The target was a DUF3574 domain-containing protein from Bacteroidota.

Target sequence: MYRLLILYLVVLSCSPQRMMETHLYFGQSKPSGGVITESEWNQFKDNYISKVFKEGSTVVNVTGNWYDPDSHQLITEPTYQVIYFYKRSGDISKQIDSLRYWYKTQFQQQSVLRVDRKVKASF

Starting antibody Fv, numbered sequentially along each chain: VH: QVQLKQSDAELVKPGASVKISCKASGYNFASSYMHWVKQKPEQGLDWIGYIYVRNDETKYNEKFKDKVTLTADKSSSTASMHLNSLTSEDSAVYFCKRYASFADYWGQGTTLTVSS VL: DILMTQSHKFMSTSVGDRVSITCKASQDINIFAAWYQQKPGRSPKVLIYSADVRATGVPDRFTGSGSGTDFTLTISNVQSEDLTDYFCQQLLEEPTTFGVGTKLELK

Backbone model:
Amino acid sequence: MYRLLILYLVVLSCSPQRMMETHLYFGQSKPSGGVITESEWNQFKDNYISKVFKEGSTVVNVTGNWYDPDSHQLITEPTYQVIYFYKRSGDISKQIDSLRYWYKTQFQQQSVLRVDRKVKASF
Amino acid sequence: QVQLKQSDAELVKPGASVKISCKASGYNFASSYMHWVKQKPEQGLDWIGYIYVRNDETKYNEKFKDKVTLTADKSSSTASMHLNSLTSEDSAVYFCKRYASFADYWGQGTTLTVSS
Amino acid sequence: DILMTQSHKFMSTSVGDRVSITCKASQDINIFAAWYQQKPGRSPKVLIYSADVRATGVPDRFTGSGSGTDFTLTISNVQSEDLTDYFCQQLLEEPTTFGVGTKLELK
Repeated sequence: MYRLLILYLVVLSCSPQRMMETHLYFGQSKPSGGVITESEWNQFKDNYISKVFKEGSTVVNVTGNWYDPDSHQLITEPTYQVIYFYKRSGDISKQIDSLRYWYKTQFQQQSVLRVDRKVKASF
Repeated sequence: QVQLKQSDAELVKPGASVKISCKASGYNFASSYMHWVKQKPEQGLDWIGYIYVRNDETKYNEKFKDKVTLTADKSSSTASMHLNSLTSEDSAVYFCKRYASFADYWGQGTTLTVSS
Repeated sequence: DILMTQSHKFMSTSVGDRVSITCKASQDINIFAAWYQQKPGRSPKVLIYSADVRATGVPDRFTGSGSGTDFTLTISNVQSEDLTDYFCQQLLEEPTTFGVGTKLELK
């Protein structure tokens, strides 16, 4: 009579993980006219974004359409959308907002749109 | 060229009020932030707060919230700091300051002396 | 509030030396630190952003390092004009806060 072998099912951390997905929208038009150059963007990306988003991020070139209530005009501008997936911690949200603040301050931007959602992610 | 020119040194008595101004040129003042910093001799620097000139939104270090009022006038490109109920602890050099393009720009400083 | 501590108020050095000025944050500020130089009678000027990035026009003898809580400004080949005051600042959260400063003096 064979005894039943107890098979241990090890649930590894490869299961879908609960994470945050943050999108940041960095407008490229300058208030003085013209656009934020690729060199200026790469400086901000390399010196701020990449240092905070160490695990990596996705950058997408998009067109932003904004109504500016101060000028009463529709603004169309090149925009970088930065997408970051992370595990929630108390400090990361504050660091994301610091990136938004420094971009606004460095480039005299009115706002950096931040959109957060909860997701399940698998690697 | 970006320039921030501050008002002259002030000698005032305790209990008085004072207004320190910062006239900006060489950039779009109306869409910018203006920061203010206090420096006492031998005591380093204290961030006071900022005004976002576009909509007059202010943020204050809680340490200064009841002491300081920040304003801005777009038509003259001038940011101002009003200090009330002056004491000897308010004697300091006050700076206006702006960040841009991976640099900073400071006013020359305004020395405030509160003397009995 | 985040406290920024510069452990040495004064440091003595000679022209041509290498000196390191330290700053410690009371909590993790990631890379959100800056270093300033201030000469007598003048406004401060930023030397280092983002813990280790030299600002425009800053000589390469100035090097920033660190992240989290421990930050260092290193001056290699000290020049006579470098014998002045240096401040760190945290830029993670408001109120943004400064160290009390380190005065670099000729020995």

All structures and binding outcomes here came from computer models, not measurements.

The first trial combined heavy N28W and Y33M with light I31W and Y49I. Light Ile31 had rested against target Lys51 and Val52, while the other sites made only glancing contacts. According to the model, the mutations greatly decreased binding. Light Trp31 kept only Lys51, light Ile49 lacked steady contact, and the heavy CDR-H3 loop lost backbone hydrogen bonds to target Gln106 and Gln108. The added bulk may have unseated that loop, and the starting design remained the template.

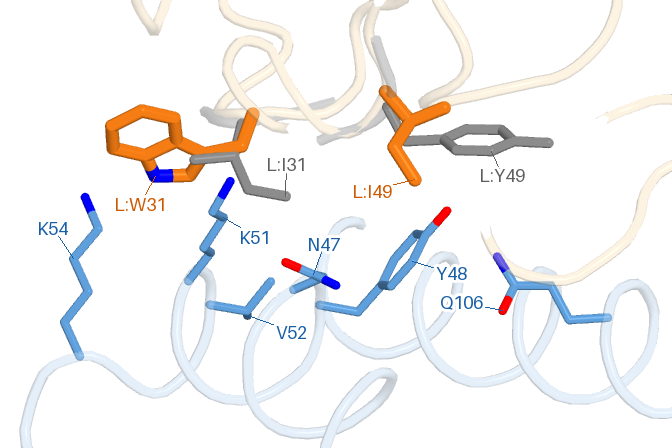
Light I31W and Y49I near target Tyr48, Lys51 and Val52, with old side chains gray, new ones orange and target residues blue. The close-ups each come from a single predicted structure, whose polar contacts are dashed; the text goes by what most predictions agree on, which may be fewer bonds.

Trial 2 made heavy Y99K, S101L and F102W with light S50T. Heavy Tyr99 had lain against target Trp102 and Thr105, and heavy Phe102 among target Gln43, Phe44, Tyr48, Gln106 and Phe107. Heavy Ser101 had hydrogen-bonded to target Gln106, and light Ser50 to target Asn47 and Lys51. The modelled variant was seemingly a far weaker binder. Those hydrogen bonds disappeared, and heavy Trp102 missed target Phe44 and Phe107, perhaps being too large for the aromatic pocket.

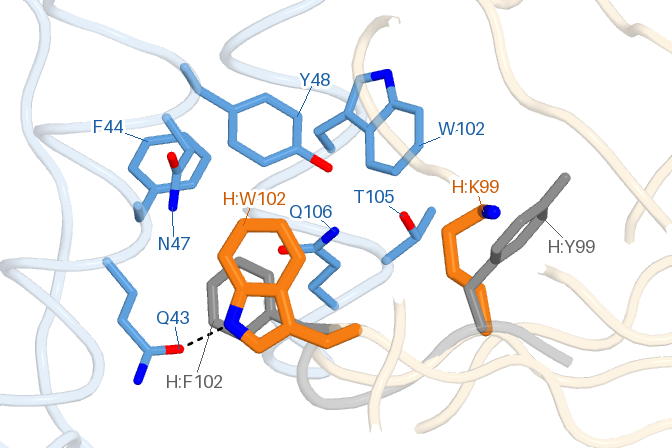
Heavy F102W and Y99K with target Phe44, Tyr48, Trp102 and Gln106.

Trial 3 tested light E94I, where the glutamate had no stable partner. The prediction was that recognition of the target would continue essentially unaltered. The isoleucine reached target Tyr101, but that contact apparently added little.

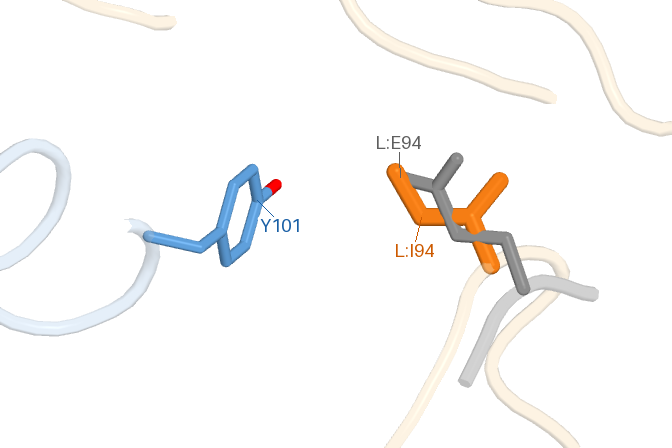
Light E94I beside target Tyr101.

Trial 4 made heavy R54K, replacing an arginine that formed salt bridges with target Asp68 and Asp70. Predicted binding was stronger, and this became the template. The lysine kept the Asp68 bridge, still lay against Asp70 and hydrogen-bonded to target Gln110. Its compact charged tip may have fitted better between the acid and the amide.

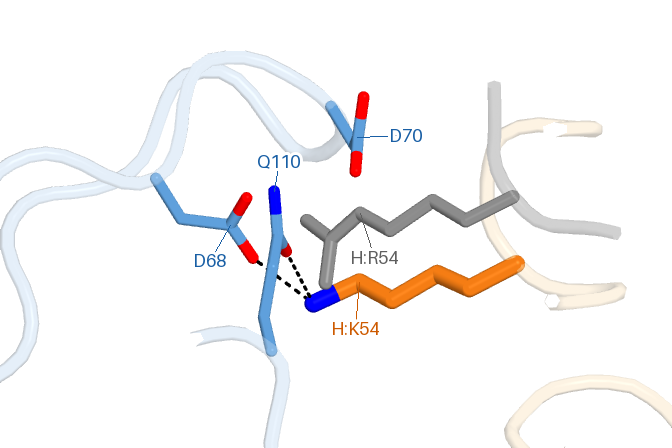
Heavy R54K with target Asp68, Asp70 and Gln110.

Trial 5 combined heavy S32Y, Y33F and Y52F. Heavy Ser32 had grazed target Gln108, and heavy Tyr52 had leaned on target Gln110. Heavy Tyr33 had contacted target Lys104 and Thr105 and hydrogen-bonded to target Gln108 and Gln109. The variant appeared in the model to bind much less tightly. Heavy Tyr32 gained a bond to Gln108, but heavy Phe33 retained only Thr105, and heavy Lys54 lost its salt bridge. This glutamine-rich loop probably favored the missing hydroxyls, although no mutation was isolated.

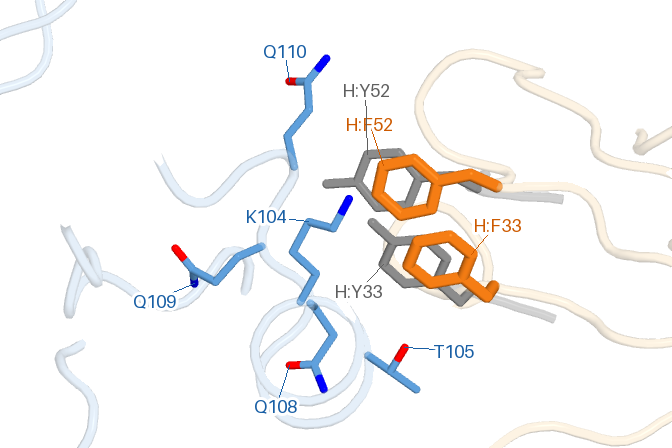
Heavy Y33F and Y52F along target Thr105, Gln108, Gln109 and Gln110.

Trial 6 tried heavy N28D, at a residue that just brushed target Ser32. According to the model, this left binding about unaffected. The aspartate settled against Ser32, with no charged partner to reward it.

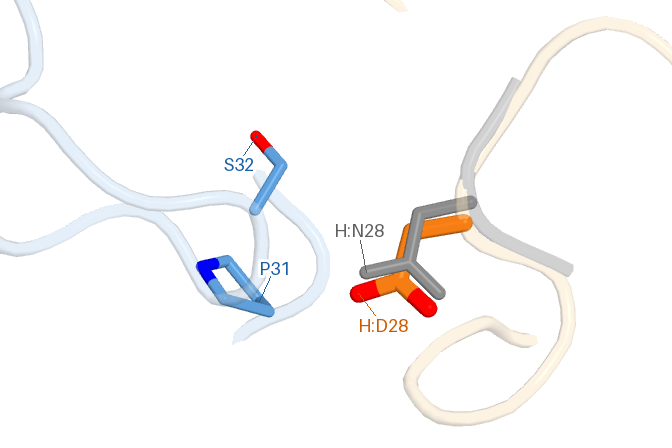
Heavy N28D near target Pro31 and Ser32.

Trial 7 brought together heavy N28T, S31T and Y52V with light F32D. The heavy residues had touched target Ser32, Pro31 and Gln110, respectively, while light Phe32 sat among target Tyr48, Val52, Gln95, Ser98, Leu99 and Trp102. This variant was seemingly a much weaker binder in the prediction. It could not be placed reliably, so its contacts were unknown. Burying a carboxylate in that largely hydrophobic pocket was a plausible cause.

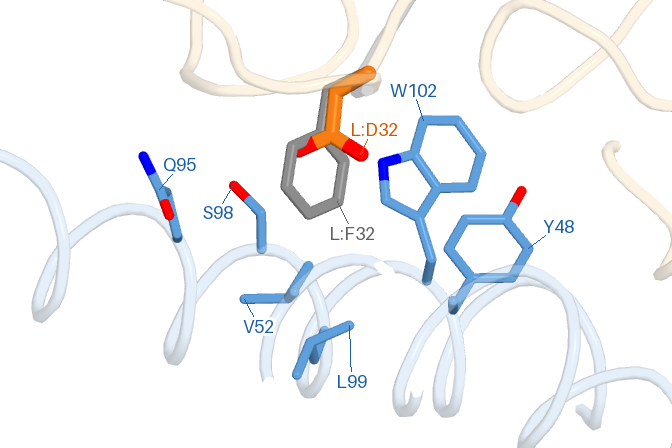
Light F32D, laid onto the template's pose, among target Tyr48, Val52, Leu99 and Trp102.

Trial 8 paired heavy A100H and A103R with light L92F and E94I. Both alanines had skimmed target Gln106, with heavy Ala100 also near Gln108. Light Leu92 had contacted target Lys94 and Gln95, and light Glu94 had grazed target Tyr101. Recognition was predicted to improve, and all four mutations entered the template. Heavy His100 lay against Gln108, light Phe92 added a backbone hydrogen bond to target Ser98, and light Ile94 met Tyr101; heavy Arg103 hardly engaged. Fuller coverage may have outweighed some lost contacts with target Trp102, but the credit could not be divided, and E94I alone had earlier been neutral.

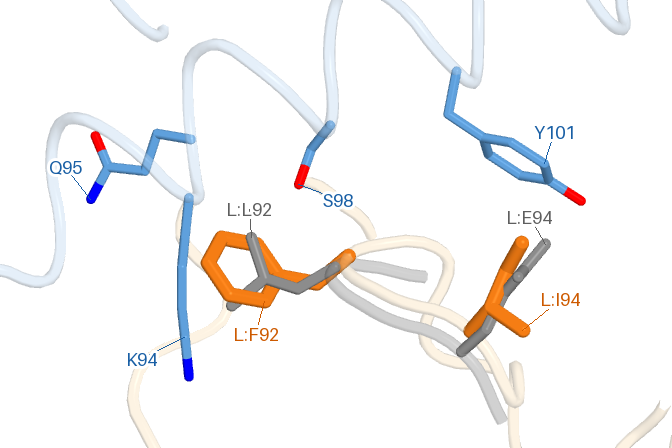
Light L92F and E94I with target Lys94, Gln95, Ser98 and Tyr101.

Trial 9 made light I31S, A33L and L91H. Light Ile31 had contacted target Tyr48, Lys51 and Val52, light Leu91 had rested on target Trp102, and light Ala33 had no steady partner. Computed binding was stronger, and the variant became the template. Light His91 kept Trp102 while both touching and hydrogen-bonding to Tyr48, as a polar ring can. Light Ser31 largely withdrew and Leu33 stayed off the interface, while light Asn30 and Ser50 gained hydrogen bonds. The smaller serine may have let those neighbors settle, though the mutations were only tested together.

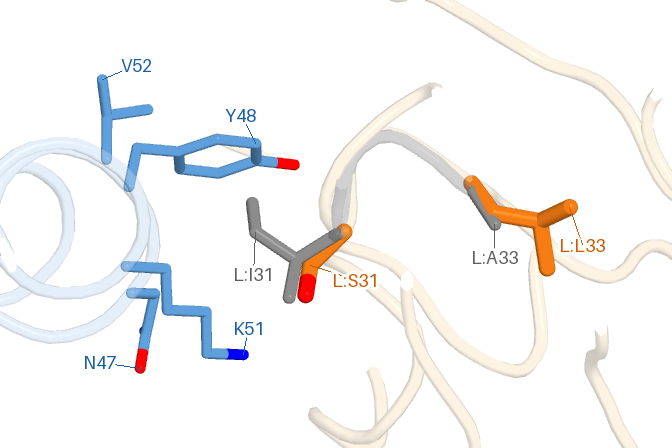
Light I31S and A33L near target Tyr48, Lys51 and Val52.

Trial 10 tested heavy S31L, where the serine touched target Pro31. The modelled antibody appeared to bind about as tightly as the template. Leucine met the same proline, so its extra bulk apparently found nothing more to bury.

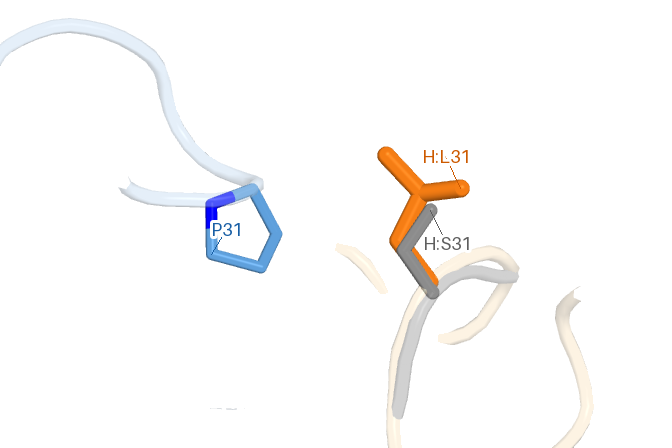
Heavy S31L beside target Pro31.

Trial 11 made light S31N, at a serine in slight contact with target Lys51. According to the model, binding was little affected. The asparagine lay against Lys51, but light Ser50 lost its hydrogen bonds to that lysine, so gain and loss may have cancelled.

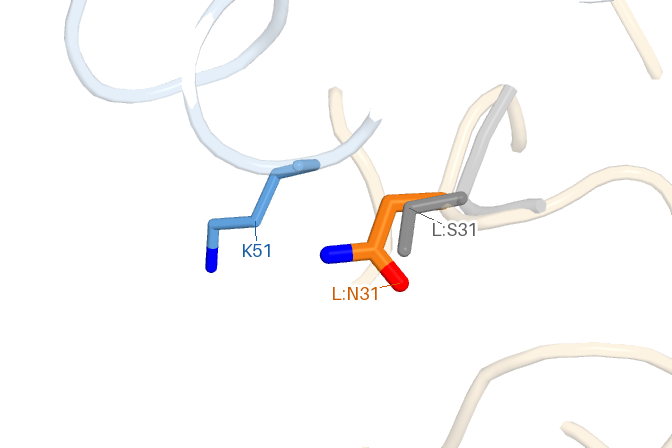
Light S31N beside target Lys51.

Trial 12 tried heavy Y50F, on a tyrosine that only grazed target Tyr101. The modelled variant was seemingly no different as a binder. Phenylalanine made the same faint contact, suggesting that this hydroxyl mattered little.

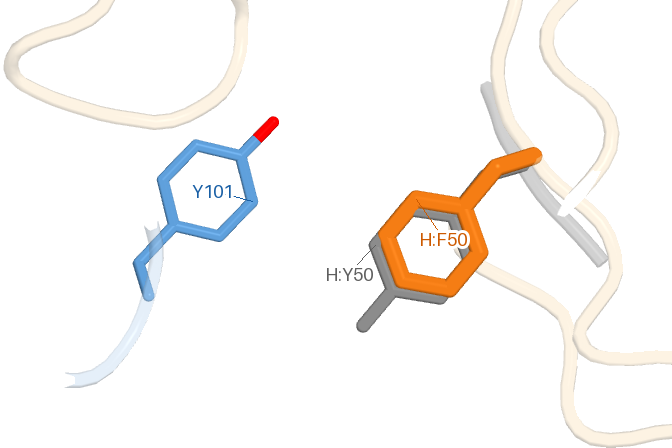
Heavy Y50F near target Tyr101.

Trial 13 combined heavy S32T and F102K with light F32M. Heavy Ser32 had skimmed target Gln108, heavy Phe102 had filled the pocket around target Phe44 and Phe107, and light Phe32 had contacted target Tyr48, Val52, Ser98 and Leu99. Recognition was predicted to deteriorate sharply. Heavy Lys102 found no stable partner, light Met32 kept only Tyr48 and Leu99, and heavy Ser101 lost hydrogen bonds. Removing both aromatic anchors probably overwhelmed heavy Thr32's closer contact with Gln108.

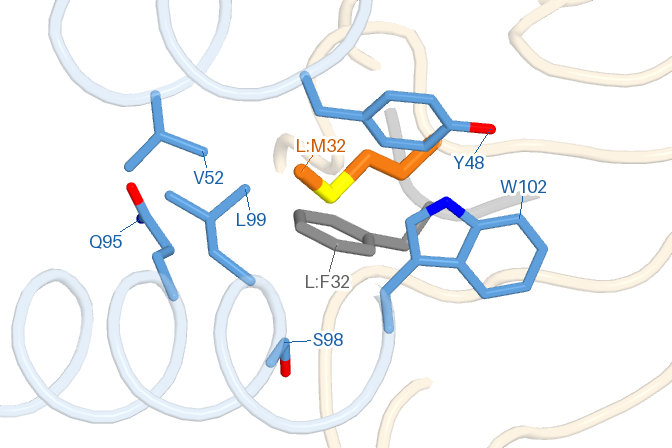
Light F32M among target Tyr48, Val52, Ser98 and Leu99.

Trial 14 changed that same light phenylalanine alone, with F32V. Predicted binding was weaker. Valine touched target Tyr48 and Lys51 but lost Val52, Ser98 and Leu99, presumably being too short to span the pocket. A new salt bridge from heavy Glu57 to target Lys104 did not compensate.

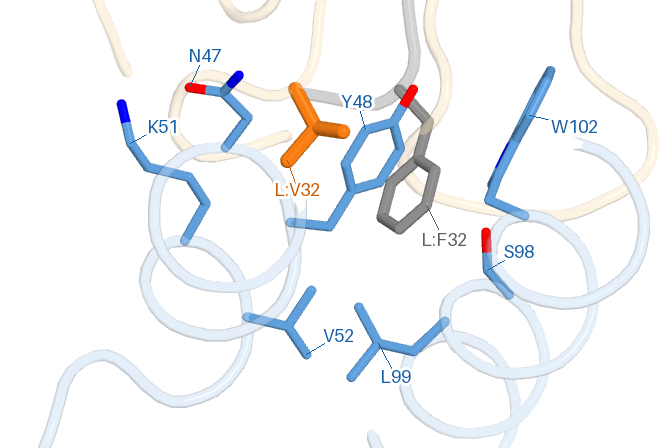
Light F32V with target Tyr48, Lys51, Val52 and Leu99.

Trial 15 made heavy S32D and Y52F with light N30D and S50N. Heavy Ser32 had brushed target Gln108, whose backbone was hydrogen-bonded by heavy Tyr52. Light Asn30 had bonded to target Lys51 and Gln95, and light Ser50 to target Asn47, Tyr48 and Lys51. In the model, the variant appeared to bind far less tightly. Heavy Phe52 and light Asp30 lost those bonds, and light Asn50 kept only some. Neither phenylalanine nor aspartate has a side-chain donor for a backbone carbonyl, which probably contributed.

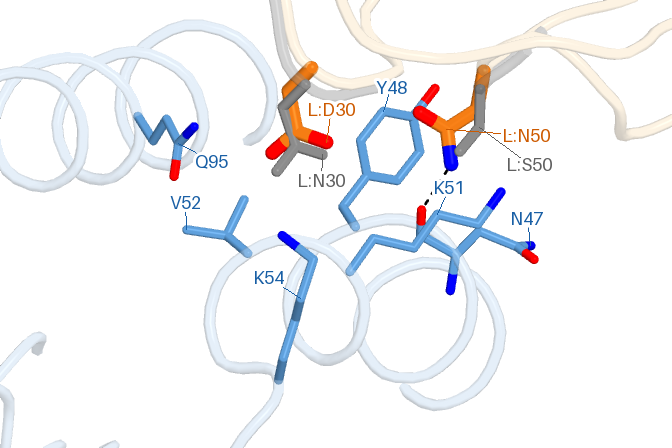
Light S50N and N30D with target Asn47, Tyr48, Lys51 and Gln95.

The best design overall was the template from trial 9, predicted to bind far better than the start. It carried heavy R54K, A100H and A103R with light I31S, A33L, L91H, L92F and E94I.

Final sequence: VH: QVQLKQSDAELVKPGASVKISCKASGYNFASSYMHWVKQKPEQGLDWIGYIYVKNDETKYNEKFKDKVTLTADKSSSTASMHLNSLTSEDSAVYFCKRYHSFRDYWGQGTTLTVSS VL: DILMTQSHKFMSTSVGDRVSITCKASQDINSFLAWYQQKPGRSPKVLIYSADVRATGVPDRFTGSGSGTDFTLTISNVQSEDLTDYFCQQHFEIPTTFGVGTKLELK

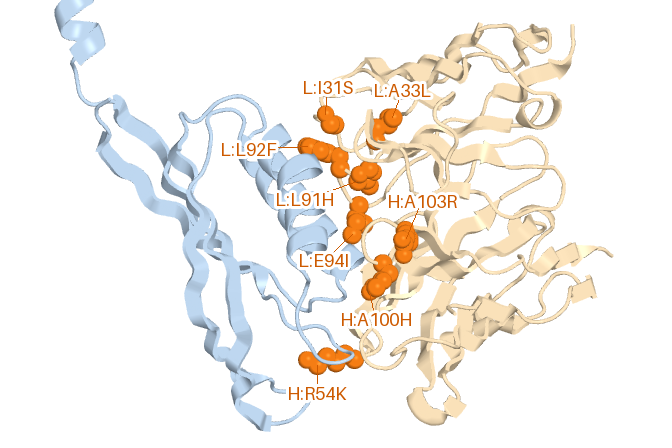
The final complex, with the target pale blue, the antibody pale orange and the mutated side chains as orange spheres.

The predictions favored phenylalanine at light 32 and heavy 102, filling hydrophobic pockets on either side of target Tyr48. Only the light position was tested alone, but every design replacing either ring fared worse. Heavy Tyr99 and light His91 covered target Trp102, and light Phe92 lay along target Lys94 to Ser98.

Around that core, the models favored hydrogen-bonding residues: heavy Tyr33, Tyr52 and Ser101 for the target stretch from Gln106 to Gln110, and light Asn30 and Ser50 for target Asn47 to Lys51. Lysine was preferred to arginine at heavy 54, facing target Asp68, while light Asp52 and Glu93 paired with target Lys51 and Lys94. Single mutations at heavy 28, 31 and 50 and light 31 and 94 changed little. The changes to avoid, judged mostly from combined mutations, were shrinking, enlarging or charging the phenylalanine anchors and removing donors that reached the target's backbone.